# A nanobody on the helical face of a DUF86 protein

The surface we are looking at belongs to a DUF86 domain-containing protein from Rhizobiaceae. The part covered by the nanobody is mostly helical, with nonpolar side chains set among arginines, asparagines and acidic residues. Every structure and binding outcome here was computed, and none was measured in an experiment.

Here is the target: MNSDRIRYLLDRIERAASEAKTMIETVDKAAFLDDIVVQRAVGMSLLMASEAAAQLIKLSPEFVAEHPDIPWNAIRGMRNRIAHEYFDINLERVWDTVKTDVPDLLSRLYLLRNWRAQGE

And here is the starting nanobody: QVQLVESGGGLAKPGGSLRLSCVATGTFFKIYDAGWYRQAPGKDRELVAEIFGDGSTNYADSVKGRFTISRDDAKNAVYLQMSDLKSEDTAVYYCNIDADSKVRGRFLGYDYWGQGTRVTVSS

Co-folded model of the target and the binder:
Amino acid sequence: MNSDRIRYLLDRIERAASEAKTMIETVDKAAFLDDIVVQRAVGMSLLMASEAAAQLIKLSPEFVAEHPDIPWNAIRGMRNRIAHEYFDINLERVWDTVKTDVPDLLSRLYLLRNWRAQGE
Amino acid sequence: QVQLVESGGGLAKPGGSLRLSCVATGTFFKIYDAGWYRQAPGKDRELVAEIFGDGSTNYADSVKGRFTISRDDAKNAVYLQMSDLKSEDTAVYYCNIDADSKVRGRFLGYDYWGQGTRVTVSS
Repeated sequence: MNSDRIRYLLDRIERAASEAKTMIETVDKAAFLDDIVVQRAVGMSLLMASEAAAQLIKLSPEFVAEHPDIPWNAIRGMRNRIAHEYFDINLERVWDTVKTDVPDLLSRLYLLRNWRAQGE
Repeated sequence: QVQLVESGGGLAKPGGSLRLSCVATGTFFKIYDAGWYRQAPGKDRELVAEIFGDGSTNYADSVKGRFTISRDDAKNAVYLQMSDLKSEDTAVYYCNIDADSKVRGRFLGYDYWGQGTRVTVSS
């Protein structure tokens, strides 16, 4: 059974997403758009979350099917845009992803963990 | 806008074959990853097969050796060749693609789904 490996990969997604959120909490959008160091750090954190999601999808399609409220394919797809199109990437969309999509993902991961902890 | 049009579904006998097609049309884009999913009545949608930008593939255990996914990037098309069909394969089949698009999605994402094509396998 893959439950320990699934838990590990969920931890990786959550940690990488949380780090991206933390990196921009103290800056506004204008500062983010002018700061290549923060842009690169956020990009790498999003890539790490995306790769962990890709590994989880590959490891257990059954687990992924059981939790359709998490947008697994969209999260996994970030790696394609970051790794292959970073020079053309729209930084305003990166900002919007971290300000909107990431907090939503973190709340869904929190609920997932609490549900499984109660049911174990 | 990107639109996905699935075709090739229909009625088949057990042991028969069908070929599903998914053609993407719209603004400038590049397909990175693609997949076929299916949903039987009263069940969750499940992965059937996927093909990645590097050409590698992944199949559900229930279809390994019977189904083959392929792609034609010049036509922006993804195919599912289904052989040795079983009654358990009866479902609506959906195409999903991850593509480069100018339209905002979630997570930098361009997660597009077709409307589905029905496959019925009955004796």

Numbering runs sequentially along each chain, without an antibody scheme. Mutations were always in the nanobody, and each variant was built on and compared with the best design so far, which we will call the baseline.

At the start, the nanobody's CDR3 loop laid Phe107 and Leu108 around the target's Met78. Polar groups from all three CDRs and the framework met the target's Asn73, Arg76, Asn80, Arg81 and Glu85.

## CDR3 along the target's central helix

The first variant changed Asp98 to Glu and Ala99 to Tyr, both in CDR3, and was predicted to impair binding severely. Asp98 had made a hydrogen bond to the target's Asn80 and a salt bridge to its Arg81, which Ala99 only grazed. The variant could not be placed reliably on the target, so its new contacts are unknown. The extra bulk at either position may have been responsible.

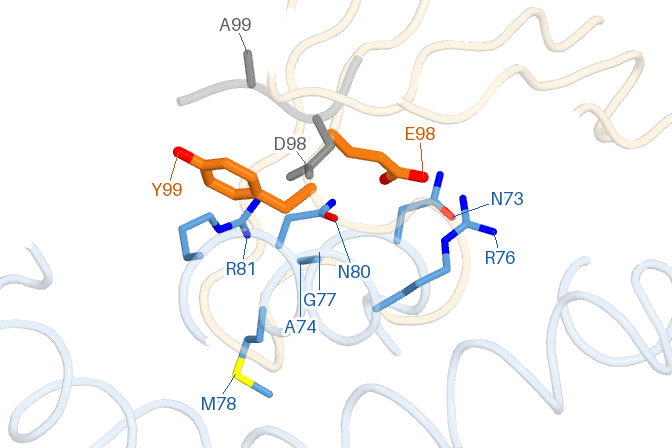
Asp98 to Glu and Ala99 to Tyr, overlaid on the baseline pose near the target's Asn80 and Arg81, with old side chains gray, new ones orange and target residues blue. Throughout, dashed lines are the polar contacts of just the one model drawn; the text counts only contacts that most of the models share.

Asp98 to Asn, on its own, also came out far behind in the prediction. Asparagine is nearly the same shape and can still form hydrogen bonds, but has no charge to pair with the target's Arg81. No dependable pose emerged. We might infer that this baseline needed the salt bridge when nothing else made up for it.

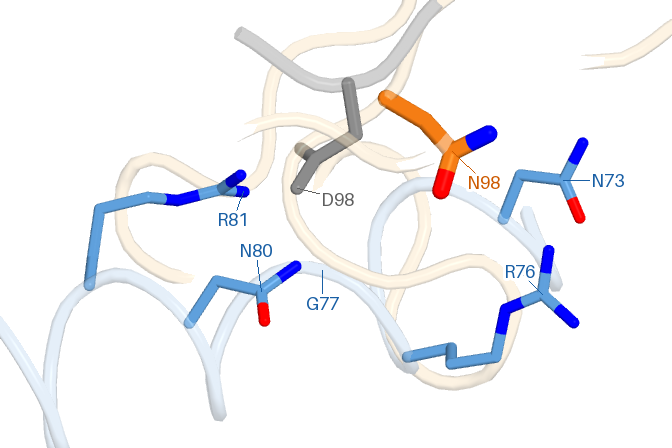
Asp98 to Asn, overlaid on the baseline pose near the target's Asn80 and Arg81.

With Asp98 to Arg and Phe107 to Arg, predicted binding was sharply reduced. Phe107 had rested against the target's Pro71, Ala74, Ile75, Met78, Asp101 and Leu105, with a backbone hydrogen bond to that aspartate. The new arrangement was uncertain, but one arginine could have brought charge into this largely nonpolar patch, while the other could have repelled the target's Arg81.

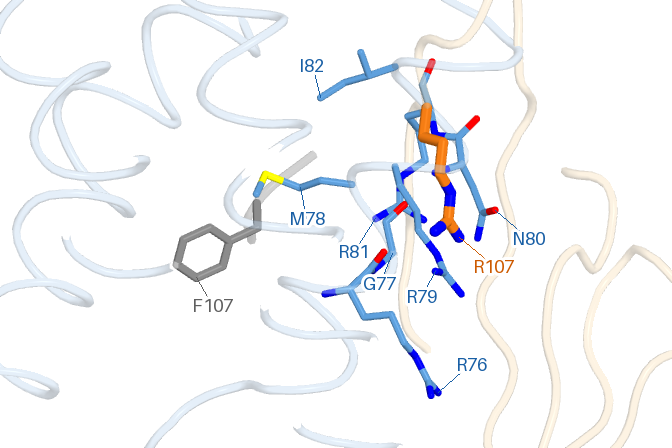
Phe107 to Arg, overlaid on the baseline pose, with the target's Met78, Arg81 and Ile82.

Phe107 to Leu alone was far inferior by the score. Leucine is still hydrophobic, yet the model found no convincing way to dock this variant. Probably the broad, flat ring filled the patch between the target's Pro71 and Leu105 in a way that a smaller, branched side chain could not.

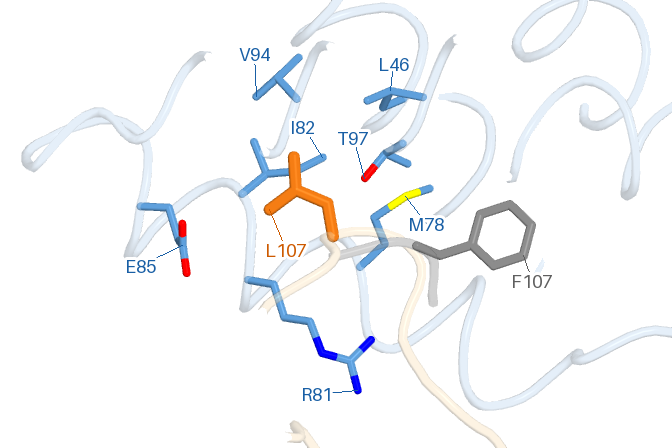
Phe107 to Leu, with the target's Met78, Ile82 and Val94.

Next came Phe52 to Leu in CDR2, together with Asp98 to Tyr, a pair predicted to diminish binding greatly. Phe52 had only brushed the target's Arg76 and Arg79, whereas a tyrosine at 98 gave up the charge that had paired with its Arg81. With the pose unresolved, this variant alone could not separate the effects.

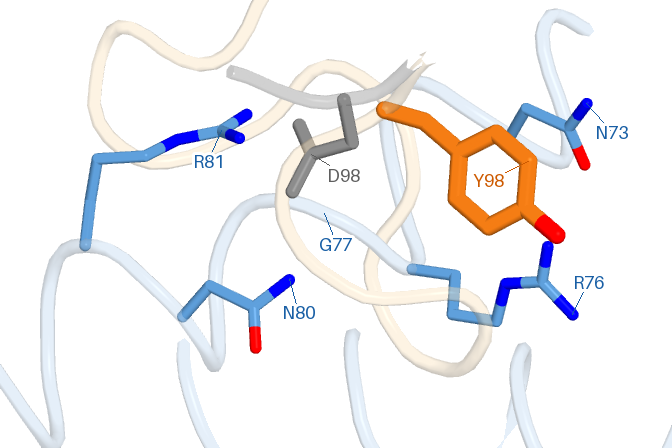
Asp98 to Tyr, overlaid on the baseline pose near the target's Asn73, Asn80 and Arg81.

## The patch around Met78 and its polar border

Combining Asp33 to His in CDR1 with Phe107 to Tyr reduced predicted binding. Asp33 had been hydrogen-bonded to the target's Asn80. Histidine might have disturbed that bond, or tyrosine's hydroxyl might have been awkward to bury in the nonpolar patch. The placement was too uncertain to tell.

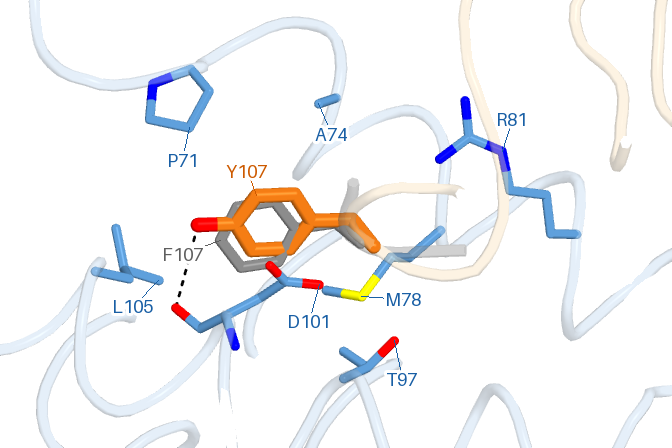
Phe107 to Tyr, with the target's Pro71, Met78, Asp101 and Leu105.

The variant with Asp33 to Glu and Leu108 to His fell far behind in the prediction. Leu108 had nestled among the target's Met78, Arg81, Ile82, Arg93 and Val94, its backbone bonding to Arg81 and Thr97. No reliable complex was obtained. A polar ring may have suited that hydrophobic seat poorly, and the longer acid at 33 may have overshot the target's Asn80.

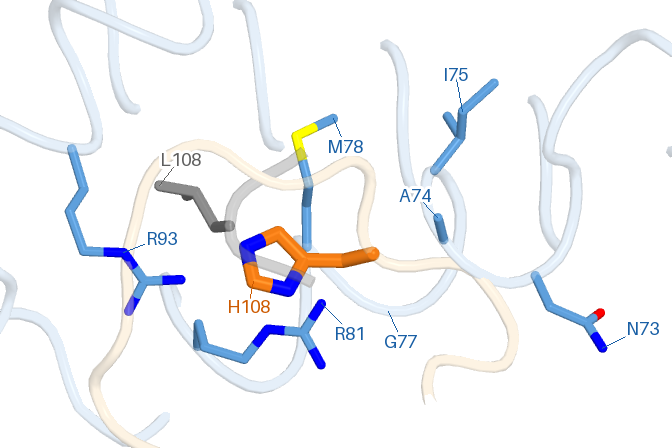
Leu108 to His, overlaid on the baseline pose near the target's Met78, Arg81 and Arg93.

Asp100 to Arg with Leu108 to Tyr, both in CDR3, was predicted to impair binding heavily. Asp100 had no lasting contact with the target, and the variant had no trustworthy pose. Tyrosine may have been too large for leucine's seat, while the added positive charge may have been unwelcome near the target's arginines.

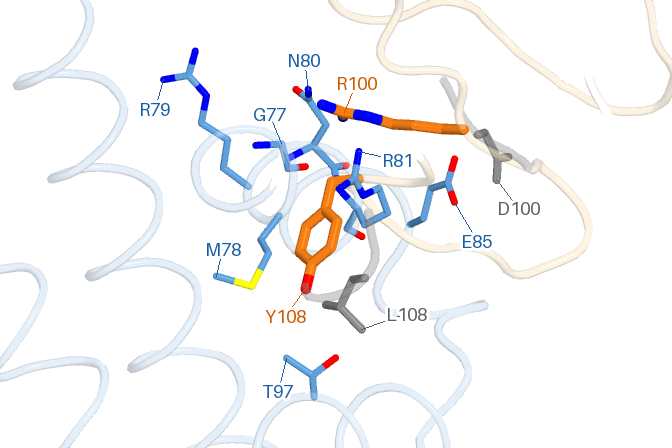
Asp100 to Arg and Leu108 to Tyr, overlaid on the baseline pose near the target's Met78, Arg81 and Glu85.

Asp100 to His, by itself, was inferior by the score. The contacts do not explain this, since the aspartate had no steady partner and the histidine variant could not be docked with confidence. Perhaps the negative charge helped at a distance, or supported the shape of the loop.

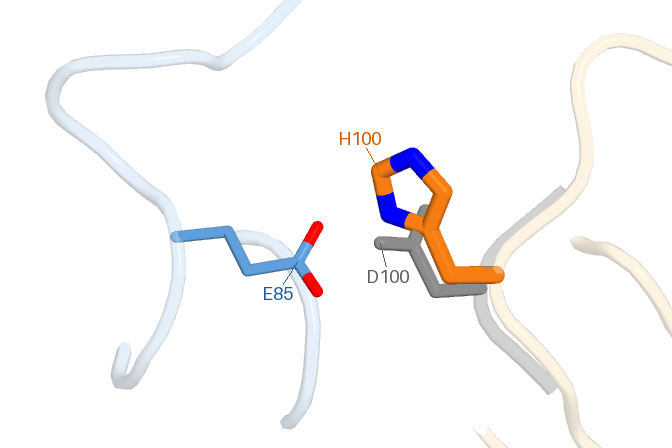
Asp100 to His, with the target's Glu85.

When Ser101 to Gly accompanied Leu108 to Ser, predicted binding was greatly reduced. The nanobody's Ser101 had scarcely reached the target's Arg93, and the new pose was unclear. Serine at 108 would offer little nonpolar surface to the target's Met78, Ile82 and Val94, and glycine might also have loosened CDR3.

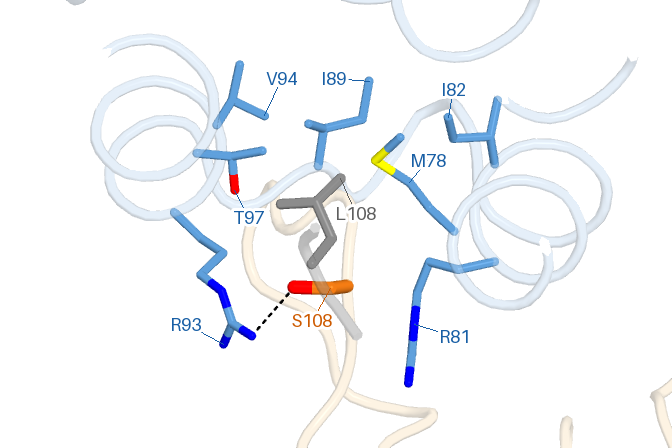
Leu108 to Ser, with the target's Met78, Ile82 and Val94.

## The polar edge from Arg76 to Glu85

Tyr32 to Asn in CDR1, paired with Asp98 to Gln, came out a long way behind in the prediction. Tyr32 had leaned on the target's Asn80 and hydrogen-bonded to its Glu85. Asparagine lacks that ring and reach, and glutamine lacks the charge to pair with the target's Arg81. Either loss could have mattered, and no firm pose emerged.

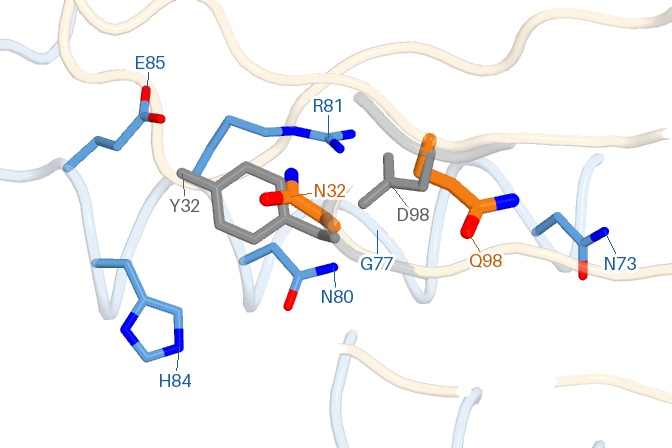
Tyr32 to Asn and Asp98 to Gln, overlaid on the baseline pose near the target's Asn80, Arg81 and Glu85.

Tyr32 to Arg alone was predicted to diminish binding drastically. Arginine could in principle pair with the target's Glu85, but the model did not settle on a complex. The likely lesson is that tyrosine supplied a rigid packing surface and a well-placed hydroxyl, which a flexible positive side chain could not replace.

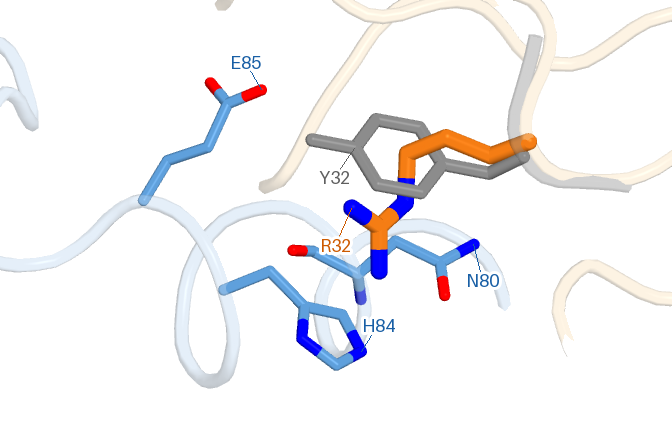
Tyr32 to Arg, overlaid on the baseline pose near the target's Asn80, His84 and Glu85.

Phe52 to Leu, this time alone, was predicted to improve binding, and became the new baseline. Like the ring before it, leucine only skimmed the target's Arg76 and Arg79. However, the nanobody's Asp33 gained a salt bridge to Arg76, so the smaller side chain may have let those charges approach. In hindsight, the tyrosine at 98 was the likely problem when these mutations were paired.

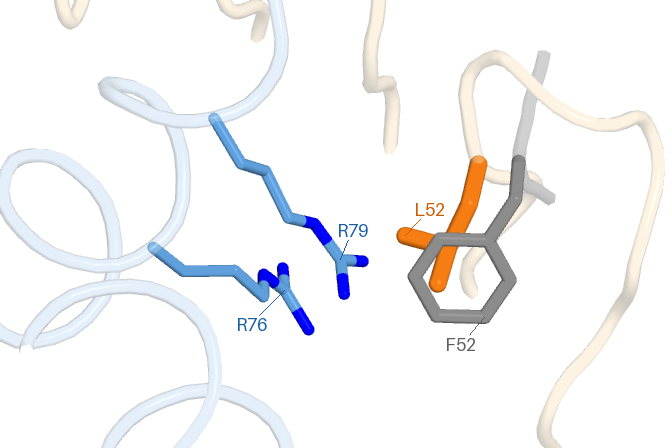
Phe52 to Leu, with the target's Arg76 and Arg79.

On that baseline, Asp98 to Val with Gly105 to Tyr in CDR3 was predicted to boost binding. Valine gave up the bonds to the target's Asn80 and Arg81 and packed against its Asn73. The nanobody's Gly105 had hardly met the target's Asp101, but tyrosine lay against the target's Arg93 and Asp96 and hydrogen-bonded to the latter.

Elsewhere, the nanobody's Lys30 gained a salt bridge to the target's Glu85, Tyr32 packed against that glutamate, and Leu52 settled onto the target's Arg76. Asp33 lost its bridge to that arginine, and Leu108 lost a backbone bond to the target's Arg93. So the acid at 98 was replaceable in this setting, perhaps because the new packing compensated. Neither mutation was tested alone, and both joined Leu52 in the baseline.

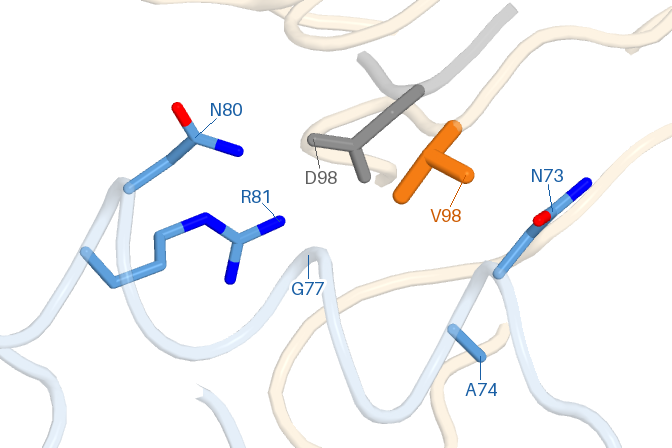
Asp98 to Val, with the target's Asn73, Asn80 and Arg81.

## The CDR3 loop and its neighbors

Leu52 to Asp with Leu108 to Asn was far inferior by the score. In this baseline, Leu52 rested on the target's Arg76, and Leu108 on its Met78, Ile82, Arg93 and Val94. An acid beside Arg76 looked plausible, but no secure pose resulted. Both mutations traded nonpolar packing for polar groups, and either could have been costly.

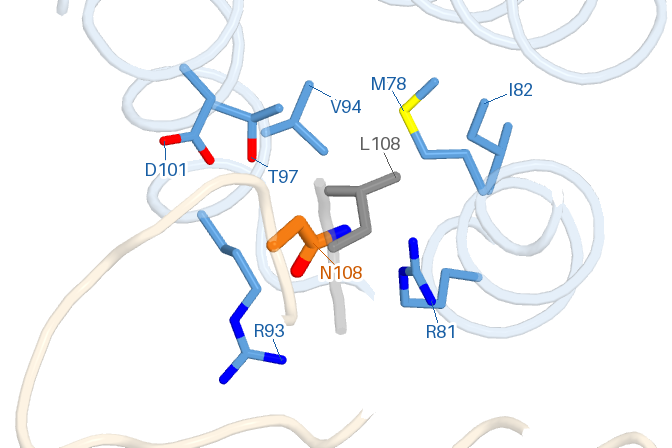
Leu108 to Asn, with the target's Met78, Ile82, Arg93 and Val94.

Predicted binding was also much reduced by Asn96 to Ser with Leu108 to Tyr. The nanobody's Asn96, at the base of CDR3, had hydrogen-bonded to the target's Asn73. Serine may have been too short for that bond, and tyrosine again too bulky at 108, though the doubtful pose left both ideas unconfirmed.

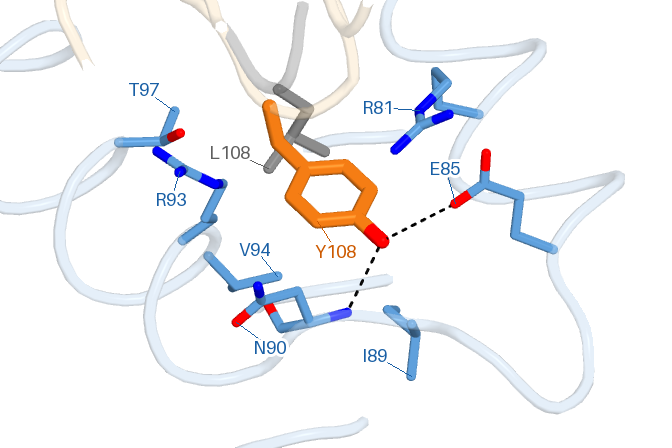
Leu108 to Tyr, with the target's Arg93, Val94 and Thr97.

Asp100 to Glu left predicted binding essentially unchanged, and was not carried forward. In this baseline, Asp100 formed salt bridges with the target's Arg81 and Arg93, despite lying near the like charge of its Glu85. Glutamate kept the Arg81 bridge and added packing there, but lost Arg93 and remained near Glu85, while the nanobody's Tyr32 stopped packing on Glu85. The gains and losses apparently balanced.

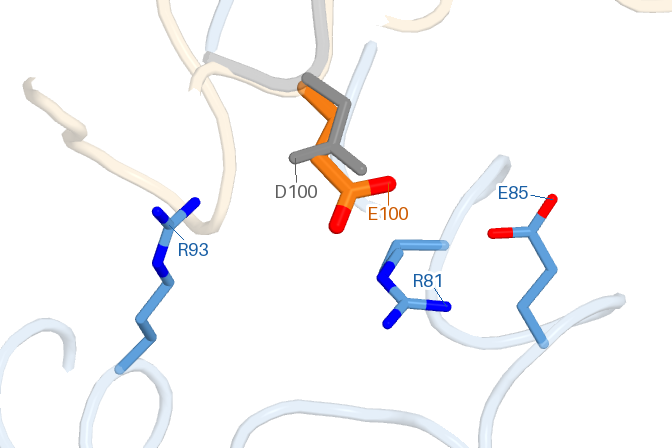
Asp100 to Glu, with the target's Arg81, Glu85 and Arg93.

Ser101 to Val with Asp111 to Tyr, both in CDR3, came out far behind in the prediction. The backbone of the nanobody's Ser101 had bonded to the target's Arg93, and Asp111 had rested against its Ala74. Branched valine might have distorted the loop, or tyrosine might have crowded the helix, but there was no reliable structure to decide between them.

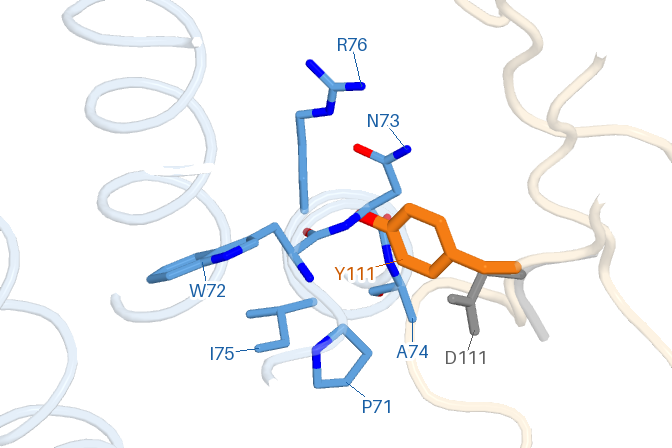
Asp111 to Tyr, overlaid on the baseline pose near the target's Pro71, Asn73 and Ala74.

## The whole interface

The best design carried Phe52 to Leu, Asp98 to Val and Gly105 to Tyr. It came out far ahead of the start in the prediction, with moderate confidence in the modelled interface.

Here is its sequence: QVQLVESGGGLAKPGGSLRLSCVATGTFFKIYDAGWYRQAPGKDRELVAEILGDGSTNYADSVKGRFTISRDDAKNAVYLQMSDLKSEDTAVYYCNIVADSKVRYRFLGYDYWGQGTRVTVSS

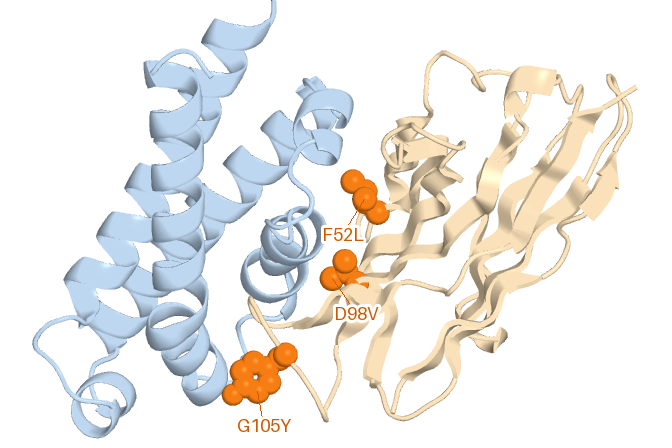
The final complex, with the target pale blue, the nanobody pale orange and the side chains that differ from the start as orange spheres.

So what does this target want from a binder? The predictions favor a hydrophobic center around its Met78, filled by the nanobody's Phe107 and Leu108, whose backbones bond to the target's Asp101 and Thr97. Every variant altering either residue fell behind, although only Phe107 to Leu was tested alone.

Around that center, they favor tyrosine at nanobody position 32 for the target's Asn80 and Glu85, leucine over phenylalanine at 52 beside its Arg76, and an acid at 100 facing its Arg81. Compact Val98 against the target's Asn73 and aromatic Tyr105 against its Arg93 and Asp96 were favored as a pair. The modelled rim also retained the nanobody's Lys30, Asp33, Tyr37, Glu50 and Asn96 as polar partners.

The predictions argue against shrinking Phe107, putting polar or bulky side chains at 108, placing arginine at 32, or giving up the acid at 98 without new packing to take its place.